User: An exposed phenylalanine, flanked by arginines on a helix, marks this site on the hydrogenase maturation protease from Candidatus Kryptonia.

The target sequence is: MKGNREKNFLIVGVGNVFRGDDAVGILIARFLKRCFKENVKIIGVETSFDELIQFFGDYDLIIFIDAIKSGEKPGKIYRLKFGVDKIPAQLEFFSTHSVGLIEYIEIAKALGKLPKELIIYGIVGKDFDVGSSISSEVRVSCKEIIREILSEIGA

The starting minibinder, 63 residues long, is: ITREEFEEFIRELLRNRRIARAFAGMSKEELIEMIRFFIPDPQSDEELLEIARFIKELAKRKQ

Predicted starting complex, target first:
């Protein structure tokens, strides 16, 4: 190509759809998948990244969307560029096994499999109880995250 | 969020022709699911159908 090629994007919604605000990453990914019928790979992950980690390096940009626990105001949004931004230690990202999201990303780094850019959107949740619905504070934040992601991928 | 805030957000998104085309192709059920994600209960089925028709007609015009 003559110096410009189309960027290769992966969007990963992370969480558990049966546990209140922990559904938010998956639900945003589902919304975005309806907006992009082509050209952007969009997936939900509820269990582990084991099958995906070796392919992270195939992408120009990977965006993760995850509900977090931090004790801060529900709906607060963190936008963290991995390897650039300092990830606050008090933030609790997705973990359904002994390995969490940040640990999977560190493993990909050790394997030389990071994408060119990796962004994590963290949304502070309010309620993570089984059977709970998405809180109003988190719903408001979904609009902003969708706007941000559309901007990132040039939509 | 309120119905007014939601409709304003949808108008913003539909400035993008690709998104407008995607929304124009959505089924009634898909549109209602999307509306429920942003607008908390209690919306009547009639109100949900009104909002869904609004979105679909606007999307068809914008695509």

How does the pair fit together?

Model: The binder's helices lie across two target helices, one carrying that residue, Phe31, and the other Lys143, Ile146 and Arg147. All structures and binding outcomes here are computed rather than measured. Each candidate modifies the running best, initially the starting design.

User: Is this binder improved by Phe9Met with Glu30Trp?

Model: It appears not; predicted binding worsens sharply. Phe9, on the first helix, packs against target Lys143, Ile146 and Arg147, while Glu30, on the third, grazes target Arg34. The candidate has no reliable pose, and either substitution could be responsible.

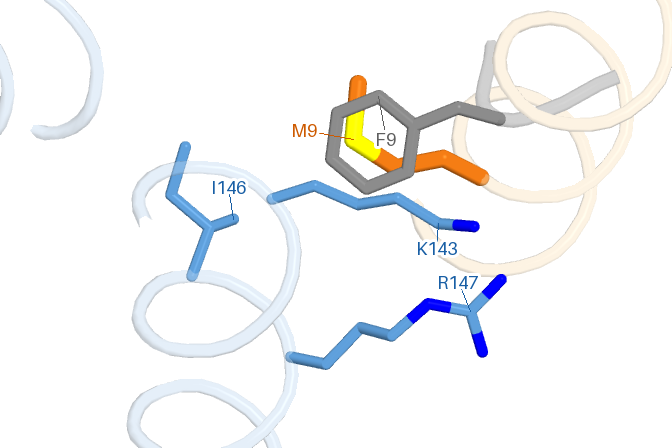
Phe9Met beside target Lys143, Ile146 and Arg147, with the old side chain gray, the new one orange and target residues blue. In every panel, a dashed line is a polar contact in that particular model; the discussion ignores those that don't recur across predictions.

User: Does the Ile39Val variant outperform the running best?

Model: No, it is predicted to underperform. Neither residue at this third-helix position touches the target steadily, so the contacts leave the decline unexplained.

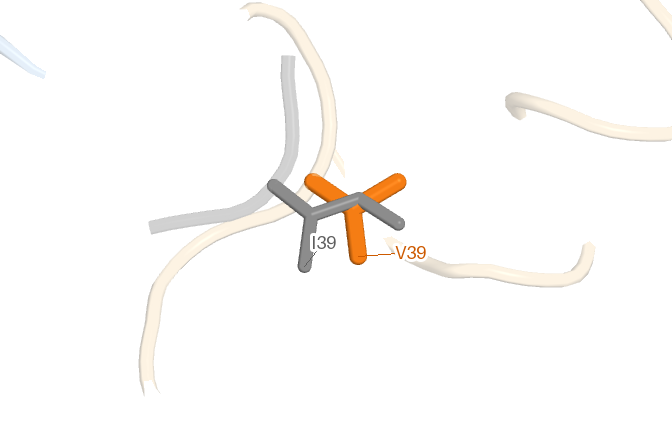
Ile39Val, with no target residue near enough to draw.

User: Assume Phe38Leu were introduced. Is binding predicted to drop?

Model: No, it is predicted to stay about level. Phe38, on the third helix, rests against target Phe31 and Lys143, which leucine only brushes. Binder Phe37 gains packing on target Ile28 and Phe31, perhaps compensating. The starting design stays.

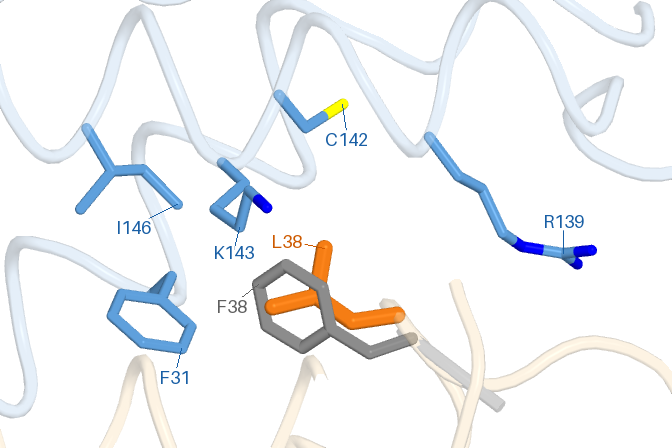
Phe38Leu among target Phe31, Arg139, Cys142, Lys143 and Ile146.

User: Is the binder improved by Phe38Glu?

Model: It appears not; modelled binding is far weaker, with no dependable pose. Since leucine is tolerated, the likely problem is putting a charge against the hydrophobic patch around target Phe31.

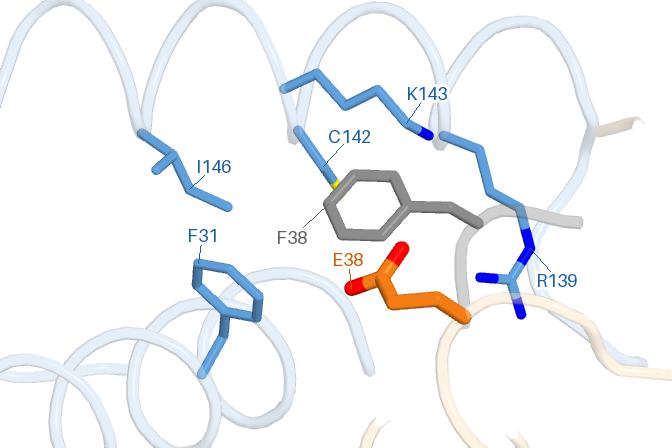
Phe38Glu among target Phe31, Arg139, Cys142, Lys143 and Ile146.

User: Does Glu33Lys outperform the running best?

Model: No, it is predicted to underperform badly. Glu33, on the third helix, forms a salt bridge with target Arg34. Lysine hardly reaches that arginine and probably replaces attraction with repulsion.

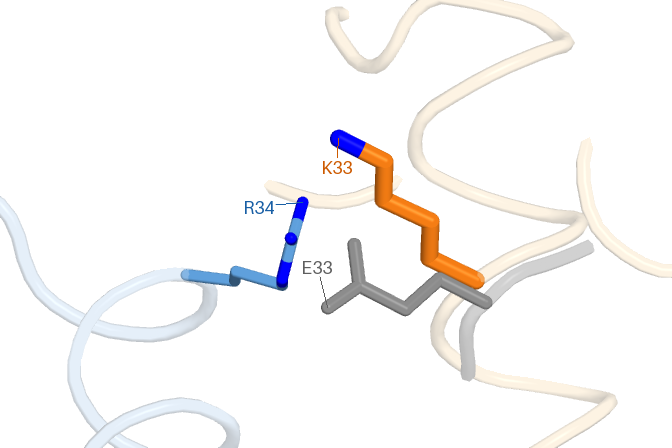
Glu33Lys beside target Arg34.

User: Suppose Phe9Leu were introduced. Is binding predicted to drop?

Model: Yes, it is predicted to drop. Leucine keeps the contact with target Lys143 but loses Ile146 and Arg147. Though hydrophobic, it seems too small to cover the same surface.

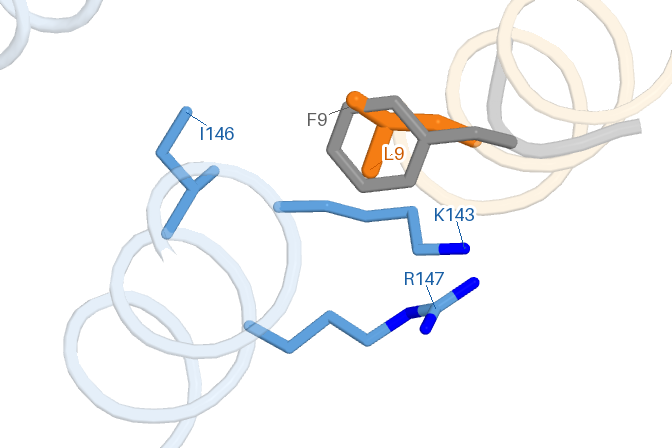
Phe9Leu beside target Lys143, Ile146 and Arg147.

User: Is the binder improved by Phe9Gln?

Model: It appears not; predicted binding falls steeply, and the pose is uncertain. A polar amide presumably substitutes poorly for a ring lying on target Ile146 and the hydrocarbon stems of Lys143 and Arg147.

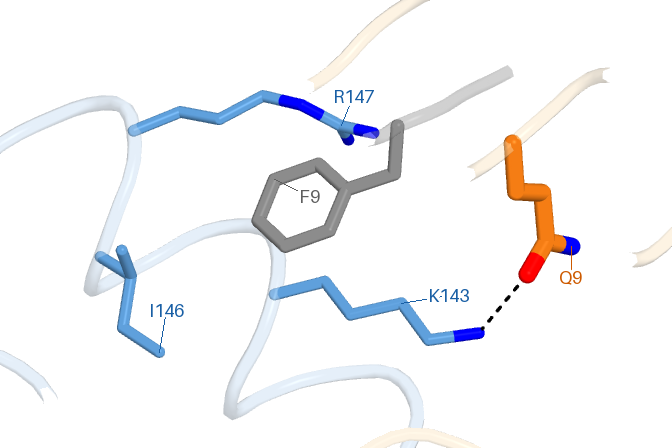
Phe9Gln beside target Lys143, Ile146 and Arg147.

User: Does Ala22Asn with Phe38Leu outperform the running best?

Model: Yes, it is predicted to outperform, and both substitutions carry forward. Ala22, on the second helix, simply packs on target Cys35, whereas asparagine hydrogen-bonds to that residue's backbone and touches target Lys37. Leu38 again makes only light contact. Because Phe38Leu alone is neutral, Asn22 probably supplies the gain, though the two may cooperate.

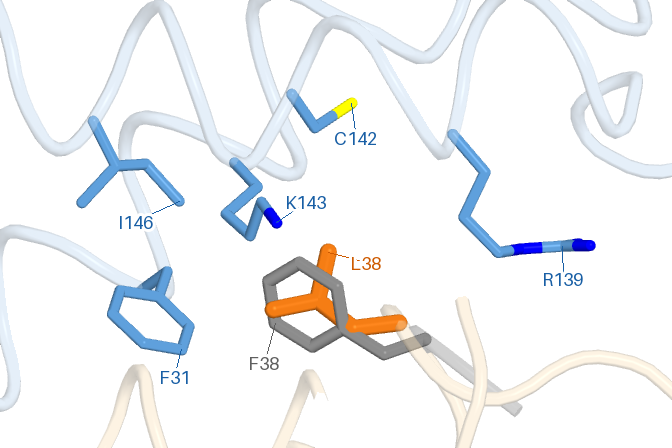
Phe38Leu among target Phe31, Arg139, Cys142, Lys143 and Ile146.

User: Assume Ile19Thr and Glu30Lys were introduced. Is binding predicted to drop?

Model: Yes, it is predicted to drop sharply. Ile19, on the second helix, spans target Cys35 and Leu150; the smaller threonine keeps only Cys35. Lys30 brings positive charge near target Arg34, and binder Glu33 loses its salt bridge. Both changes plausibly hurt, but their shares cannot be separated.

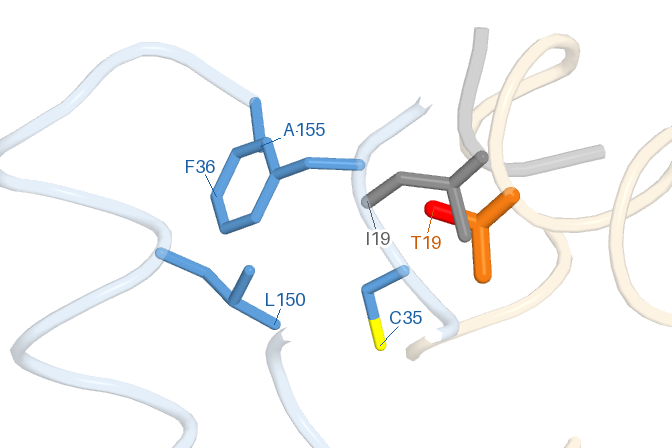
Ile19Thr among target Cys35, Phe36, Leu150 and Ala155.

User: Is the binder improved by Glu30Arg?

Model: It appears not; computed binding is much worse. Arginine packs against target Arg34, which glutamate merely skims, but it also sets like charges together. Repulsion likely outweighs the added contact.

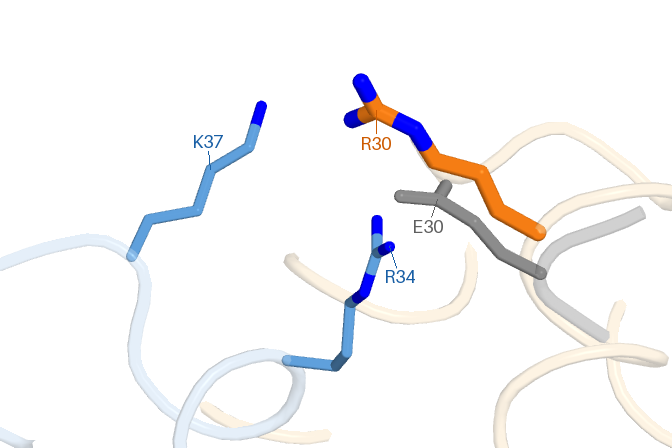
Glu30Arg near target Arg34 and Lys37.

User: Does Asn22His with Phe37Tyr outperform the running best?

Model: No, it is predicted to fall far short, with no trustworthy pose. Asn22 supplies the hydrogen bond to target Cys35, and Phe37, on the third helix, nestles among target Leu27, Ile28, Phe31 and Cys142. Histidine may miss that bond, or tyrosine's hydroxyl may suit the nonpolar pocket poorly; neither is tested alone.

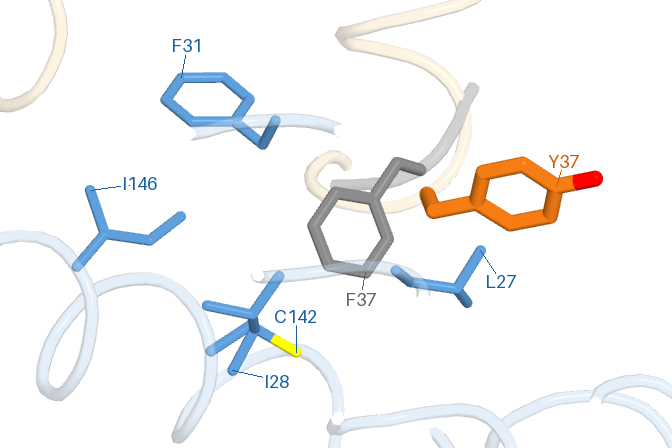
Phe37Tyr among target Leu27, Ile28, Phe31, Cys142 and Ile146.

User: If Met26Phe were introduced, is binding predicted to drop?

Model: Yes, a drop is predicted. Both side chains pack on target Arg34 from the loop after the second helix, but binder Phe23 now loses its contact with that arginine. The bulkier ring may disturb the local fit.

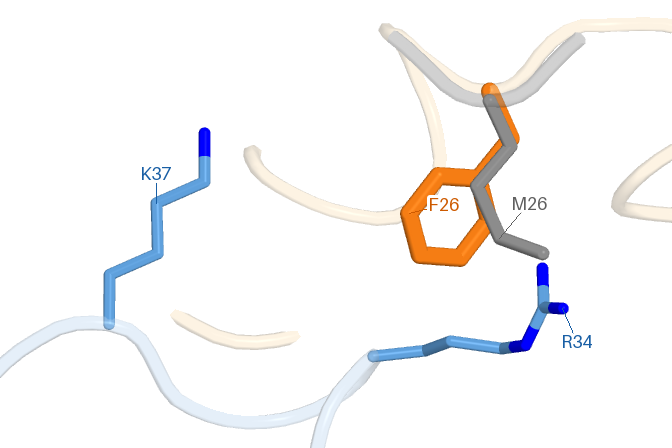
Met26Phe near target Arg34 and Lys37.

User: Is the binder improved by Phe9Tyr?

Model: It appears not; predicted binding worsens greatly. Tyrosine gains a hydrogen bond to the backbone of target Lys143 and still touches Arg147, but gives up the packing that Phe9 now has on target Phe31 and Ile146. With leucine and glutamine also faring poorly, this position seems to need a large, wholly nonpolar ring.

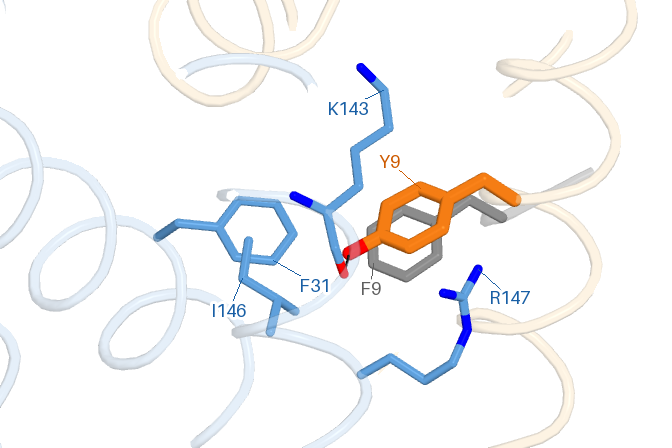
Phe9Tyr among target Phe31, Lys143, Ile146 and Arg147.

User: Does Pro40Gly outperform the running best?

Model: Yes, it is predicted to outperform, and it becomes the running best. Pro40, in the loop after the third helix, packs on target Arg139, which glycine scarcely meets. However, binder Leu38 now settles against target Phe31, so a more flexible loop may help the helix seat itself.

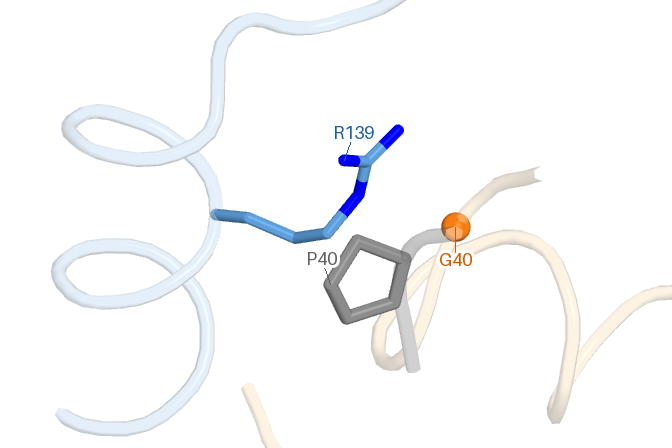
Pro40Gly beside target Arg139.

User: Assume Gly40Phe were introduced. Is binding predicted to drop?

Model: Yes, it is predicted to drop. The ring only skims target Ser136 and Arg139, while binder Phe9 loses contact with target Phe31. As with proline, reduced backbone freedom may be the cost.

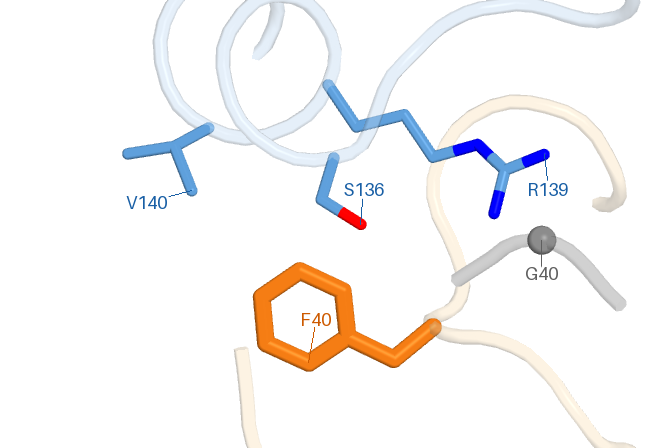
Gly40Phe near target Ser136, Arg139 and Val140, with the old binder laid onto the new pose.

User: Is the binder improved by Met34Gly with Leu38Phe?

Model: It appears not; modelled binding is far worse. Met34, on the third helix, covers target Phe31 and Arg34, and glycine forfeits that packing. Phe38 reaches beyond target Phe31 to Cys142, Lys143 and Ile146. Phenylalanine and leucine perform alike there in the starting design, which casts suspicion on glycine, a poor helix former, without isolating it.

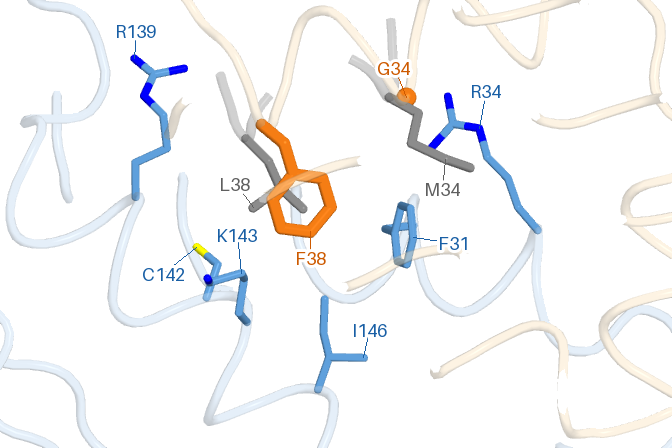
Leu38Phe and Met34Gly among target Phe31, Arg34, Arg139, Cys142, Lys143 and Ile146.

User: Does Leu14Val with Ile39Gln outperform the running best?

Model: No, they are predicted to perform about alike, and neither substitution is kept. Position 14, on the first helix, makes no lasting target contact with either side chain, and position 39 just brushes target Arg139 before and after. Binder Arg18 gains a hydrogen bond to target Asn39, but packing elsewhere is lost, perhaps offsetting it.

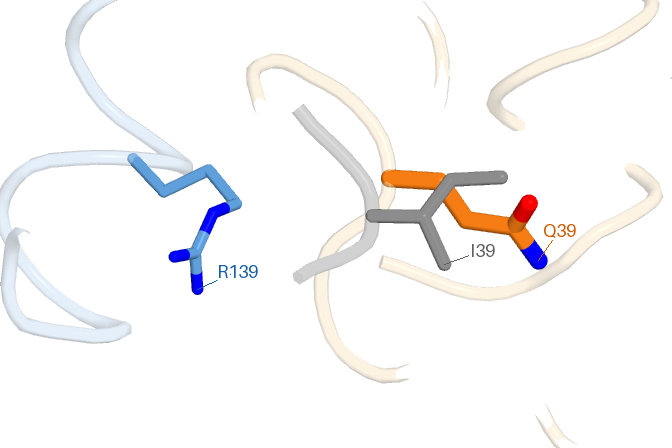
Ile39Gln beside target Arg139.

User: Suppose Met26Leu were introduced. Is binding predicted to drop?

Model: No, it is predicted to rise, giving a new running best. Leucine packs on target Arg34 just as methionine does, so the contacts do not explain the gain. A compact side chain may fit better than flexible methionine or bulky phenylalanine.

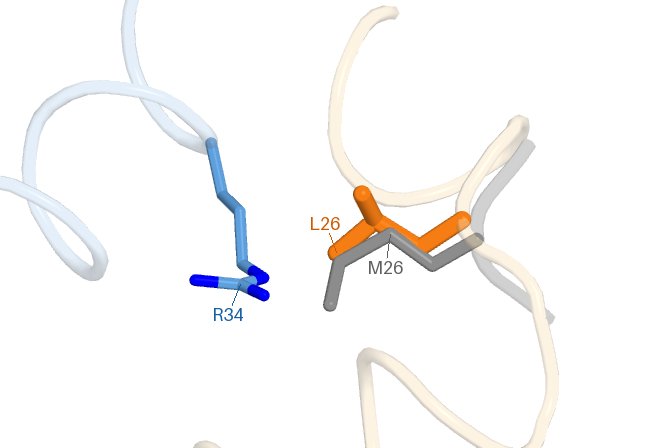
Met26Leu beside target Arg34.

User: Is the binder improved by Asn16Arg with Leu26Phe?

Model: It appears not; predicted binding worsens sharply. Arg16, in the loop after the first helix, preserves asparagine's hydrogen bond to the backbone of target Ala155 and adds packing there and on Leu150. Phe26 still touches target Arg34, but binder Phe23 and Glu30 lose that contact, and Glu33 loses a salt bridge to target Arg30. This echoes Met26Phe, though Arg16 may also contribute.

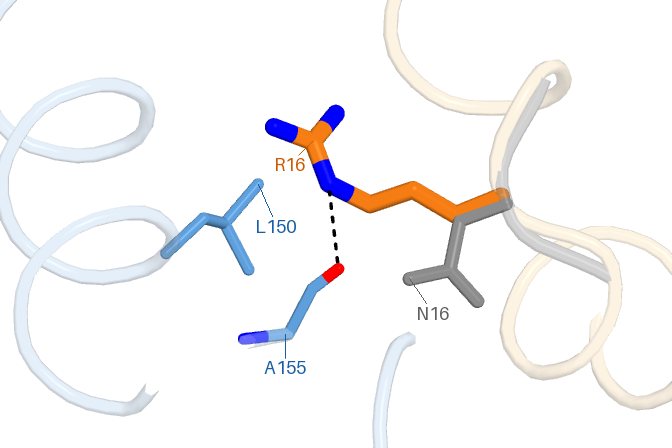
Asn16Arg beside target Leu150 and Ala155.

User: Which design comes out best overall?

Model: The one combining Ala22Asn, Met26Leu, Phe38Leu and Pro40Gly. It is predicted to bind far better than the starting design, with a confidently modelled interface.

Its sequence is: ITREEFEEFIRELLRNRRIARNFAGLSKEELIEMIRFLIGDPQSDEELLEIARFIKELAKRKQ

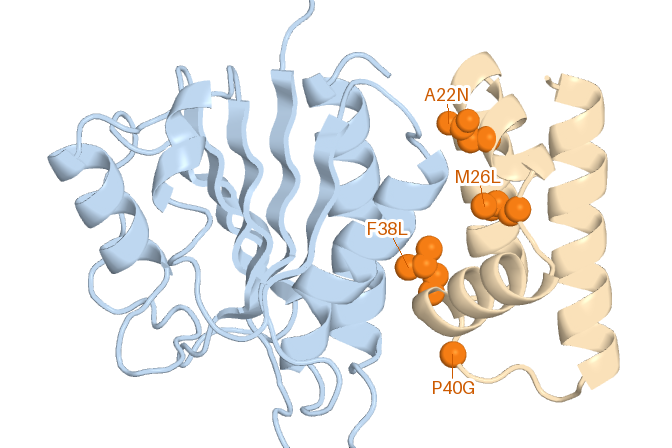
The final complex, with the target pale blue, the binder pale orange and side chains that differ from the start as orange spheres.

User: What does this target want from a binder?

Model: The predictions favor a nonpolar core around target Phe31, built from binder Phe9, Leu13, Met34, Phe37 and Leu38, with Ile19 covering target Cys35 and Leu150. Phenylalanine is preferred at position 9, while position 38 accepts leucine or phenylalanine. Support for Ile19, Met34 and Phe37 comes from their contacts and from paired substitutions, so it is less certain.

Around that core, the predictions favor acidic residues facing the target's arginines: Glu30 and Glu33 near Arg34, and Glu12 at Arg147, although Glu12 is never varied. They also favor asparagine at 22 to meet the target backbone, leucine at 26 and glycine at 40. They disfavor positive charge at 30 or 33, a smaller or more polar side chain at 9, glutamate at 38, and phenylalanine at 26 or 40.